# Reading the interface of a minibinder for a DUF4365 protein

The binder covers a surface of strands and loops on a DUF4365 domain-containing protein from Sphingomonadaceae. Hydrophobic and polar side chains lie together on the target's strands, and the surrounding loops add prolines and charged groups. The binder, a 78-residue miniprotein, meets this surface mainly with its own strands.

Target sequence: MFDVWAPEHSVLREKVIEHIFLAELSRHLLLDVGQPFEVLRPEYDAFGYDIVVQVGDAMRHIQLKATTAGGSRAHVDVQLALAQKPGGCVVWMFVDPATLNLGPFLWFGGSVGQPLPPLGDRSVRHSRGDADGIKKVRSGLRRLPRGEFTRFDNIRDLAMAMFSGTAAP

Starting binder: MREENFEILEKVEFGKFIEYKAVVGEARLQMFISKFEGLYHLVVLIRYKGKSYYADFEAPTEEELEKQLEEKIERVLS

Predicted starting complex, target first:
Amino acid sequence: MFDVWAPEHSVLREKVIEHIFLAELSRHLLLDVGQPFEVLRPEYDAFGYDIVVQVGDAMRHIQLKATTAGGSRAHVDVQLALAQKPGGCVVWMFVDPATLNLGPFLWFGGSVGQPLPPLGDRSVRHSRGDADGIKKVRSGLRRLPRGEFTRFDNIRDLAMAMFSGTAAP
Amino acid sequence: MREENFEILEKVEFGKFIEYKAVVGEARLQMFISKFEGLYHLVVLIRYKGKSYYADFEAPTEEELEKQLEEKIERVLS
């Protein structure tokens, strides 16, 4: 019996979950919103994000996190580099372990175009650096508690937050 | 920029970003520029002949950043 949740399948599983998210978002953008959009990927390794989605002039740099529905995870570690990306945001998805269905979604992001909201100063452990590890090691990860996220129950409401330009000054 | 027809059409500030919209010949560019901890950052989307090209650059100086942008534009237009 193939075990989808075996640790040895984590890379495959994460890629599949990412594809499901993109498919659901893309279908919603295409059919329900009816706007042209583009999914953009970096040429090199990601600088704190997994995917880039452009709807008109609205650009989102999205870091994806996933947890099994019913999981007890209290935080995620966010790459600080995401704070340097326009429209940076974190989408933390709950995944049904039997079906891989997505939802609810936890959202951490600002208005379209704006940088990621402040991540705070909760550093994650640095690696011990060699000759110049002091400053570069500090640019790593920040711990973002679950309570900092806004919950959306479906992809439609999440997409509204990502692309409708609703500002909370 | 090289001797191309590079024109800035819009400049808008979004927090720590400056967004530029520009043209180079038939190419349309949307760029976001910022500086953080001594590094310059540039995200660019180039639309040219119905295709889109995305790049995400950083450099210790504006000169190096501009060089990376110019090289990207040249590859797209070639």
């Amino acid at each position: 019996m193939f075990d989808v949740w075996a640790p040895e399948h984590s890379v495959l599983r994460e890629k599949v979950i990412e594809h499901i998210f993109l498919a659901e978002l893309s279908r919603h953008l295409l059919l329900d919103v009816g706007q042209p959009f583009e999914v953009l990927r970096p040429e090199y390794d990601a600088f704190g994000y997994d995917i880039v989605v452009q709807v008109g002039d609205a650009m989102r740099h999205i870091q994806l996190k996933a947890t099994t529905a019913g999981g007890s995870r209290a935080h995620v570690d966010v790459q600080l580099a995401l704070a340097q990306k326009p429209g940076g945001c974190v989408v933390w998805m709950f995944v049904d372990p039997a079906t891989l269905n997505l939802g609810p979604f936890l959202w951490f992001g600002g208005s379209v175009g704006q940088p990621l909201p402040p991540l705070g100063d909760r550093s994650v452990r640095h690696s011990r650096g060699d000759a110049d590890g002091i400053k570069k090691v500090r640019s790593g990860l920040r711990r973002l508690p679950r309570g900092e996220f806004t919950r959306f129950d479906n992809i439609r409401d999440l997409a509204m937050a990502m692309f409708s330009g609703t500002a909370a000054p | 920029m090289r001797e191309e027809n590079f024109e800035i059409l819009e400049k808008v500030e979004f927090g720590k970003f400056i967004e530029y919209k520009a043209v180079v010949g038939e190419a349309r560019l949307q760029m976001f520029i910022s500086k953080f901890e001594g590094l310059y950052h540039l995200v660019v989307l180039i639309r040219y002949k119905g295709k889109s090209y995305y790049a995400d650059f950083e450099a210790p100086t504006e000169e190096e950043l501009e060089k990376q942008l110019e090289e990207k534009i040249e590859r797209v237009l070639s």

All structures and outcomes here are predictions about the interface, untested by experiment. Each mutant is made from and compared with the parent, meaning the best design up to that point.

## 1. K16R

What does K16R, in a binder loop, do to the complex?

Predicted stability is about the same, and the parent stays. Arginine retains lysine's hydrogen bond to the backbone of target A83 and its contact with target P115. The hydrogen bond to target Q84 is lost, but binder H41 forms one, which may compensate.

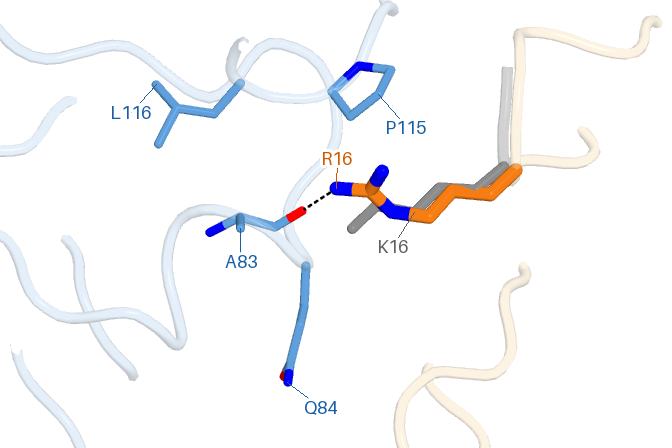
K16R is shown with the old side chain in gray, the new one in orange, and target A83, Q84, P115 and L116 in blue. Here and below, any dashes link polar atoms that lie close in one sampled model; a bond that most other predictions lack is treated as absent in the text.

## 2. Y54F

How does Y54F, on the binder's fifth strand, fare?

It is disfavored by the calculation. Removing the hydroxyl removes hydrogen bonds to target Y49 and H61. The ring still meets target L40 and V52 and gains M59, but leaves R41 and P42. This partly polar site appears to suit a ring that can also hydrogen-bond.

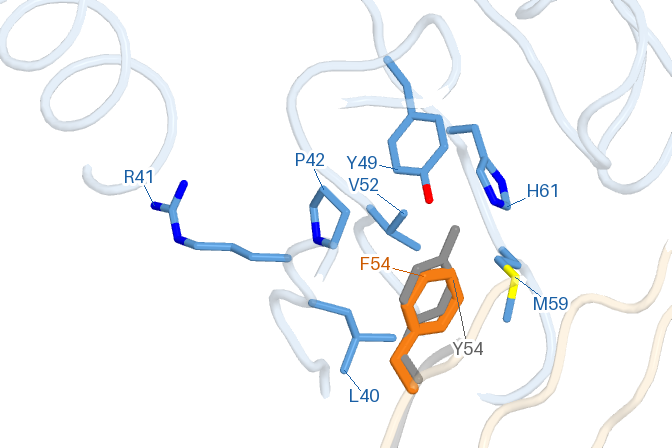
Y54F is shown among target L40, R41, P42, Y49, V52, M59 and H61.

## 3. F32L

What follows from F32L on the third strand?

The change is predicted to destabilize the complex. Phenylalanine spans target M59 and P86, whereas leucine reaches only P86, probably leaving the hydrophobic methionine less well covered.

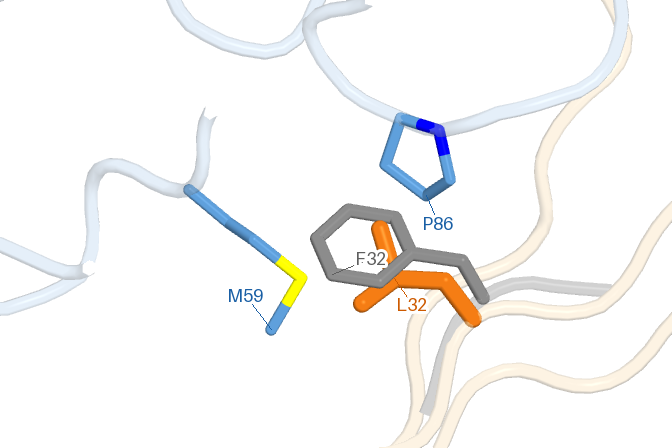
F32L appears beside target M59 and P86.

## 4. F14M+V43L

How does F14M+V43L, on the first and fourth strands, compare with the parent?

By the model, this mutant is far less likely to bind. Methionine rests against target G113, which phenylalanine only grazes. Leucine keeps valine's contacts with target H61 and P86 but trades M59 for K85. The longer side chain may fit poorly here, though neither change is tested alone.

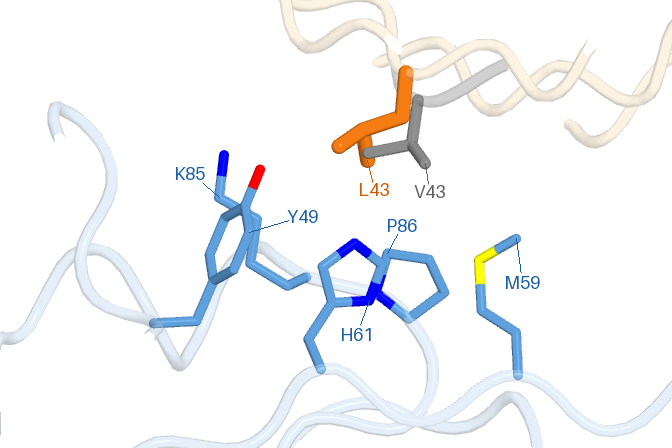
V43L is drawn with target Y49, M59, H61, K85 and P86.

## 5. F32Y+V43Y

What happens when F32Y+V43Y puts tyrosines on the third and fourth strands?

The calculation strongly disfavors the pair. Binder Y32 still covers target M59 and P86, but binder Y43 leaves target M59 and H61, meeting K85 and hydrogen-bonding to the Q84 backbone. Binder L45 also loses target M59, and binder Y54 loses its bond to target Y49. Crowding at position 43 is plausible but unproven.

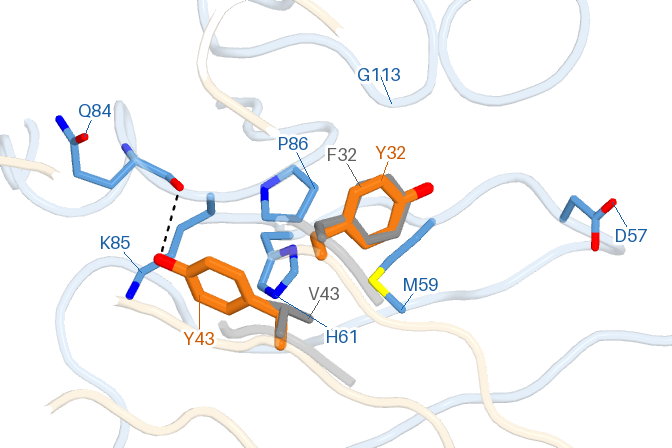
F32Y+V43Y is shown with target residues including M59, H61, Q84, K85 and P86.

## 6. L45I

Does exchanging isomers with L45I, on the fourth strand, matter?

The mutant is less likely to bind, by the model. Both side chains touch target L40, Q54 and M59, so the contacts do not explain the result. Isoleucine branches closer to the backbone and may fill the space less comfortably.

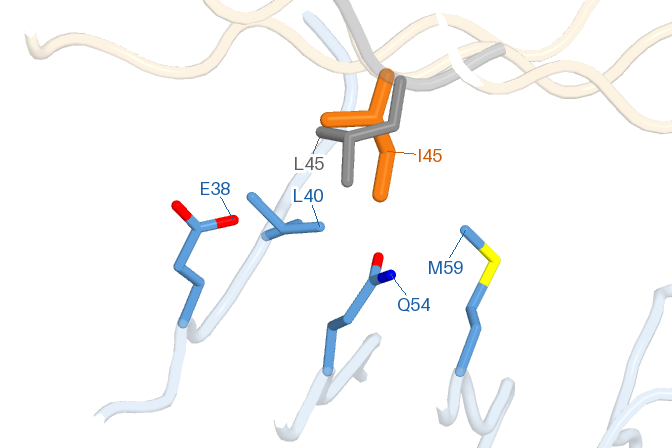
L45I appears with target E38, L40, Q54 and M59.

## 7. F17R+F32W

What is the effect of F17R+F32W, on the second and third strands?

Together they are predicted to destabilize the complex. Tryptophan preserves contact with target M59 and P86, but arginine only skims target Q84, K85, P86 and P115, where phenylalanine lies closely. Binder K16 loses target A83 and P115, and binder V43 loses target M59. Looser packing may be the cause, with either change contributing.

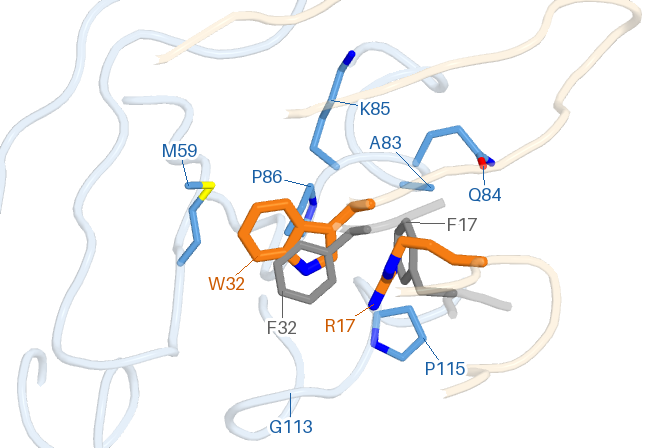
F17R+F32W is drawn with target residues including M59, Q84, K85, P86 and P115.

## 8. F36K+Y54E

How does the binder respond to F36K+Y54E, on the third and fifth strands?

It becomes much less likely to bind, by the model, and its pose shifts. Lysine largely gives up phenylalanine's contact with target Q84. Glutamate keeps the hydrogen bonds to target Y49 and H61 but loses the ring's packing against L40, R41, P42 and V52. Alongside Y54F, this suggests that both ring and hydroxyl matter, although F36K may share responsibility.

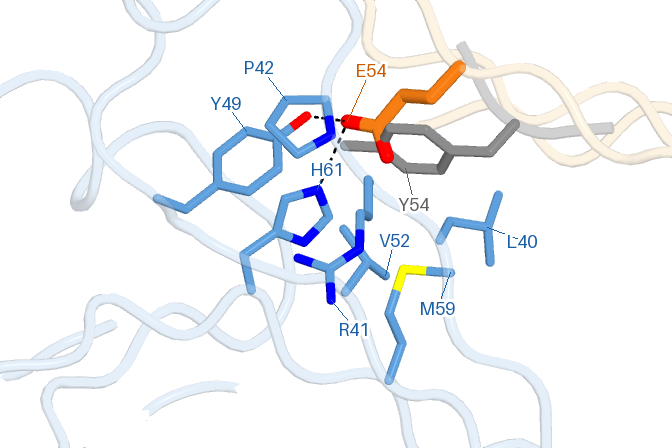
Y54E is shown among target L40, R41, P42, Y49, V52, M59 and H61.

## 9. Q30V

Where does Q30V, on the third strand, leave the design?

It is heavily disfavored by the calculation. Glutamine hydrogen-bonds to target Q54 and the backbone of target D57. Valine, short and nonpolar, can supply neither bond and finds no lasting contact, which probably accounts for the drop.

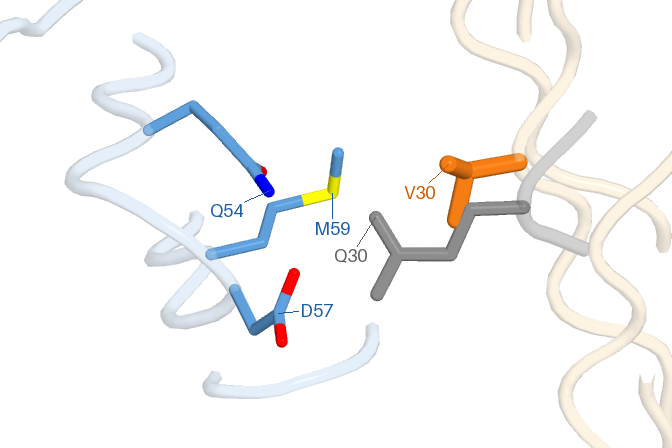
Q30V appears near target Q54, D57 and M59.

## 10. Q30E+D56E

What comes of Q30E+D56E, on the third and fifth strands?

The pair is predicted to destabilize the complex greatly. The mutant cannot be placed reliably, so its contacts are unknown. In the parent, binder D56 hydrogen-bonds to target Y49 and forms a salt bridge with target K85. Lengthening it might disturb both, while glutamate at position 30 loses the amide donor and could repel target D57.

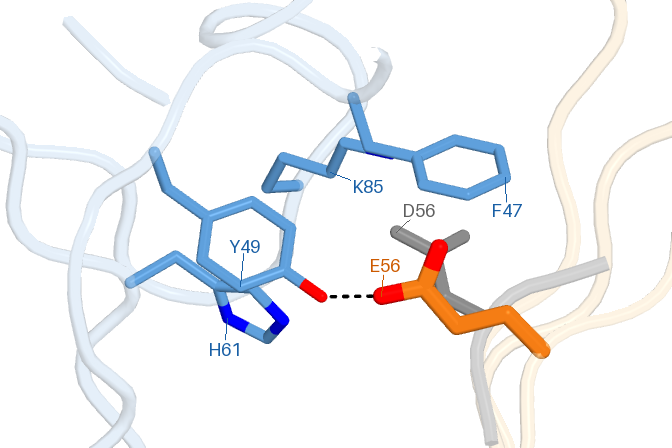
D56E is drawn with target F47, Y49, H61 and K85.

## 11. F17I

How does F17I, on the second strand, fare?

The calculation favors it, and this mutant becomes the parent. Isoleucine retains target P115 but gives up Q84, K85 and P86. Binder K16 loses target A83 and P115, while binder F36 gains target L80. These contacts do not readily explain the gain, though a compact hydrophobic residue may settle more easily here.

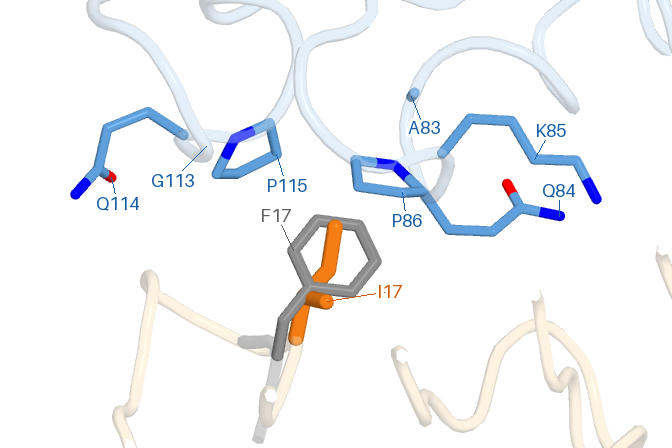
F17I is shown with target residues including Q84, K85, P86 and P115.

## 12. Q30D

What does Q30D, on the third strand, do to this parent?

Binding becomes far less likely, by the model. Aspartate loses glutamine's bonds to target Q54 and the D57 backbone. The salt bridge from binder K21 to target D57 also goes, as does packing of binder I17 and V43 against target P115 and M59, respectively. As with the earlier replacements, the missing amide is a likely cause.

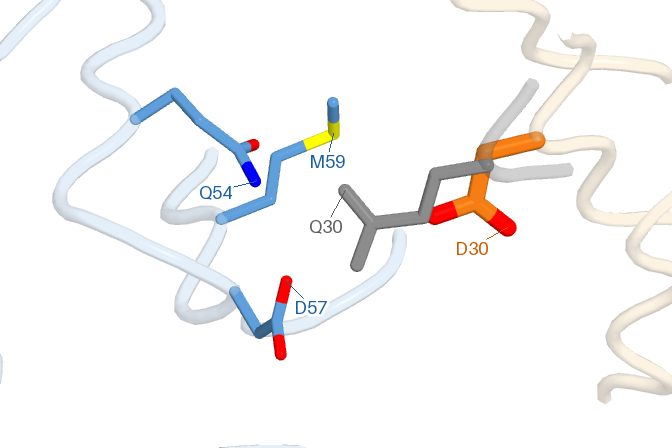
Q30D appears near target Q54, D57 and M59.

## 13. F14Q+R47N

What results from F14Q+R47N, on the first and fourth strands?

This mutant is disfavored by the calculation. In the parent, binder F14 lies against target G113 and Q114, while binder R47 forms a salt bridge with target E38 and a hydrogen bond to the target G56 backbone. Neither replacement holds a contact. Asparagine lacks arginine's reach and charge, but either loss could matter.

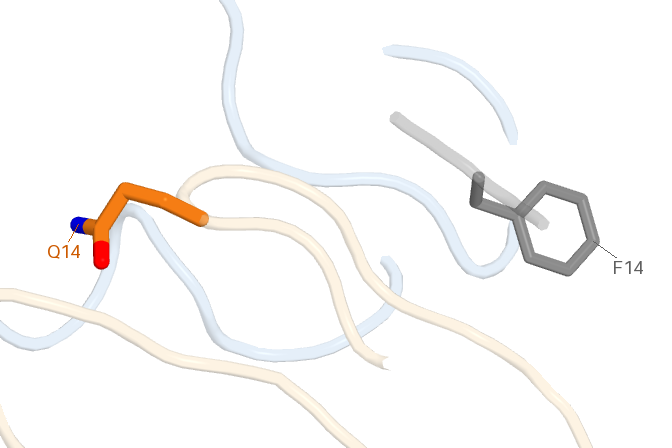
F14Q is shown with the old binder laid onto the new pose and no target residue near enough to draw.

## 14. F14H+L39I

How does F14H+L39I, also on the first and fourth strands, compare with the parent?

It is predicted to stabilize the complex, and both changes pass into the new parent. Histidine, another flat ring, keeps the contacts with target G113 and Q114, and binder I17 now reaches target P86. Binder position 39 has no persistent target contact before or after. The benefit cannot be assigned to either change alone.

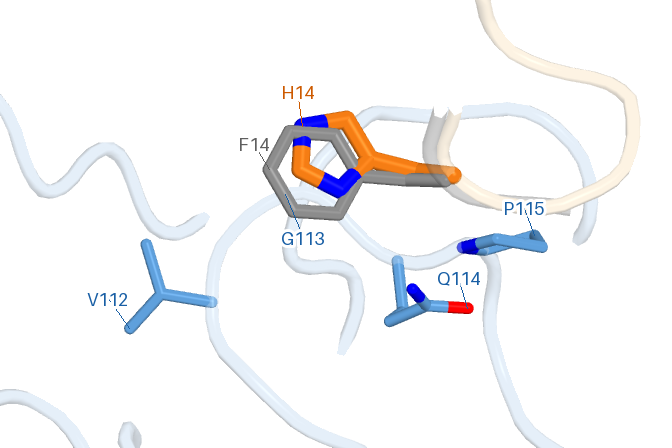
F14H is drawn beside target V112, G113, Q114 and P115.

## 15. L45V

What is the effect of L45V on the fourth strand?

The model makes this mutant less likely to bind. Valine only brushes target L40, Q54 and M59, and binder R47 moves its hydrogen bond from the target G56 backbone to Q54. Together with L45I, this suggests that leucine's reach and branching suit the patch.

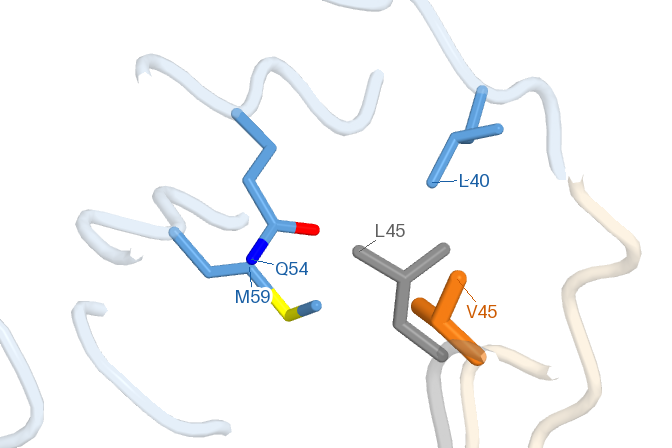
L45V appears with target L40, Q54 and M59.

## 16. E58D

Does E58D, on the fifth strand, alter the prediction?

It is neither favored nor disfavored to any clear degree, so the parent is retained. Glutamate has only glancing contact with target K85, and the shorter aspartate has no stable partner. There seems to be little to lose here.

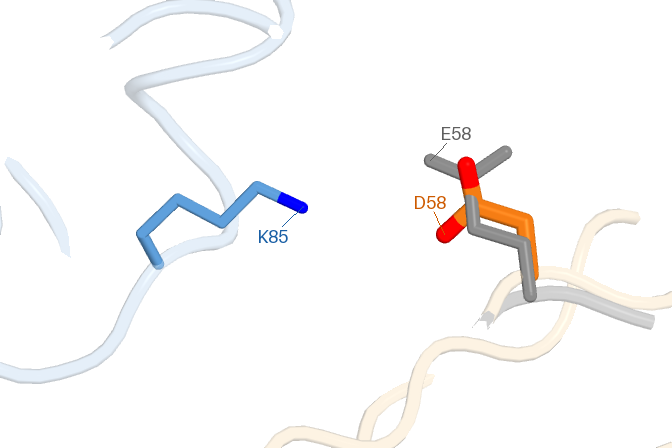
E58D is shown with target K85.

## 17. H41N

What follows from H41N on the fourth strand?

By the model, the mutant is about as likely to bind, and the change is not kept. Histidine rests against target Q84, whereas asparagine merely grazes target K85. A new salt bridge between binder E58 and target R138 may offset the lost packing.

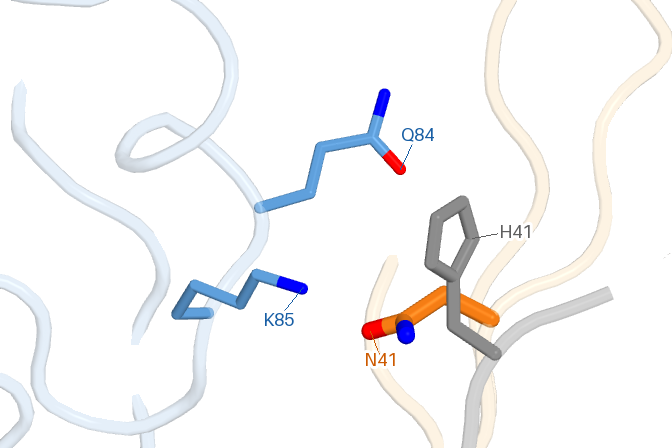
H41N is drawn beside target Q84 and K85.

## The resulting design and what the target prefers

The best design carries F14H+F17I+L39I. The calculation strongly favors it over the starting binder, and its interface is predicted with confidence.

Final binder: MREENFEILEKVEHGKIIEYKAVVGEARLQMFISKFEGIYHLVVLIRYKGKSYYADFEAPTEEELEKQLEEKIERVLS

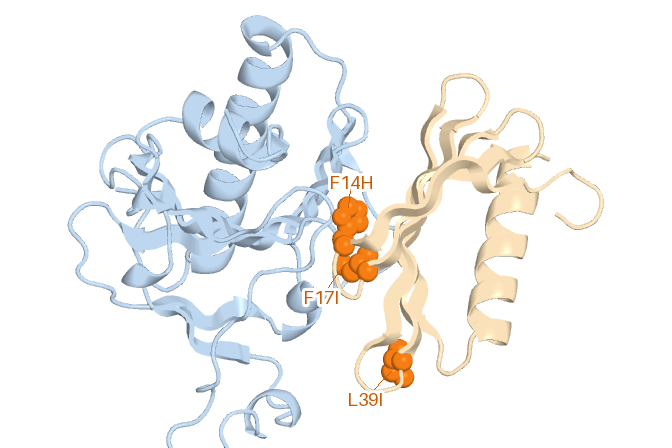
The whole final complex shows the target in pale blue and the binder in pale orange, with side chains that differ from the start as orange spheres.

The predictions favor a closely fitted hydrophobic center over target L40, M59 and P86, supplied by binder F32, V43 and L45. Leucine at 32 and isoleucine or valine at 45 are disfavored, as are both paired mutants that enlarge position 43.

Beside that center, they favor specific hydrogen bonds: glutamine at binder position 30 for target Q54 and the D57 backbone, and tyrosine at binder position 54 for target Y49 and H61. Acidic or short nonpolar residues at 30 are best avoided, as is removing the hydroxyl or ring at 54. The favored design also pairs binder K21, R47, D56 and K72 with target D57, E38, K85 and E43, respectively, although none of these salt bridges is tested alone.

Along the target loop from G113 to P115, the predictions favor isoleucine at binder position 17 and are consistent with a flat ring at 14, where histidine arrives together with I39. Binder positions 16, 41 and 58 accept the modest changes tried with little predicted effect.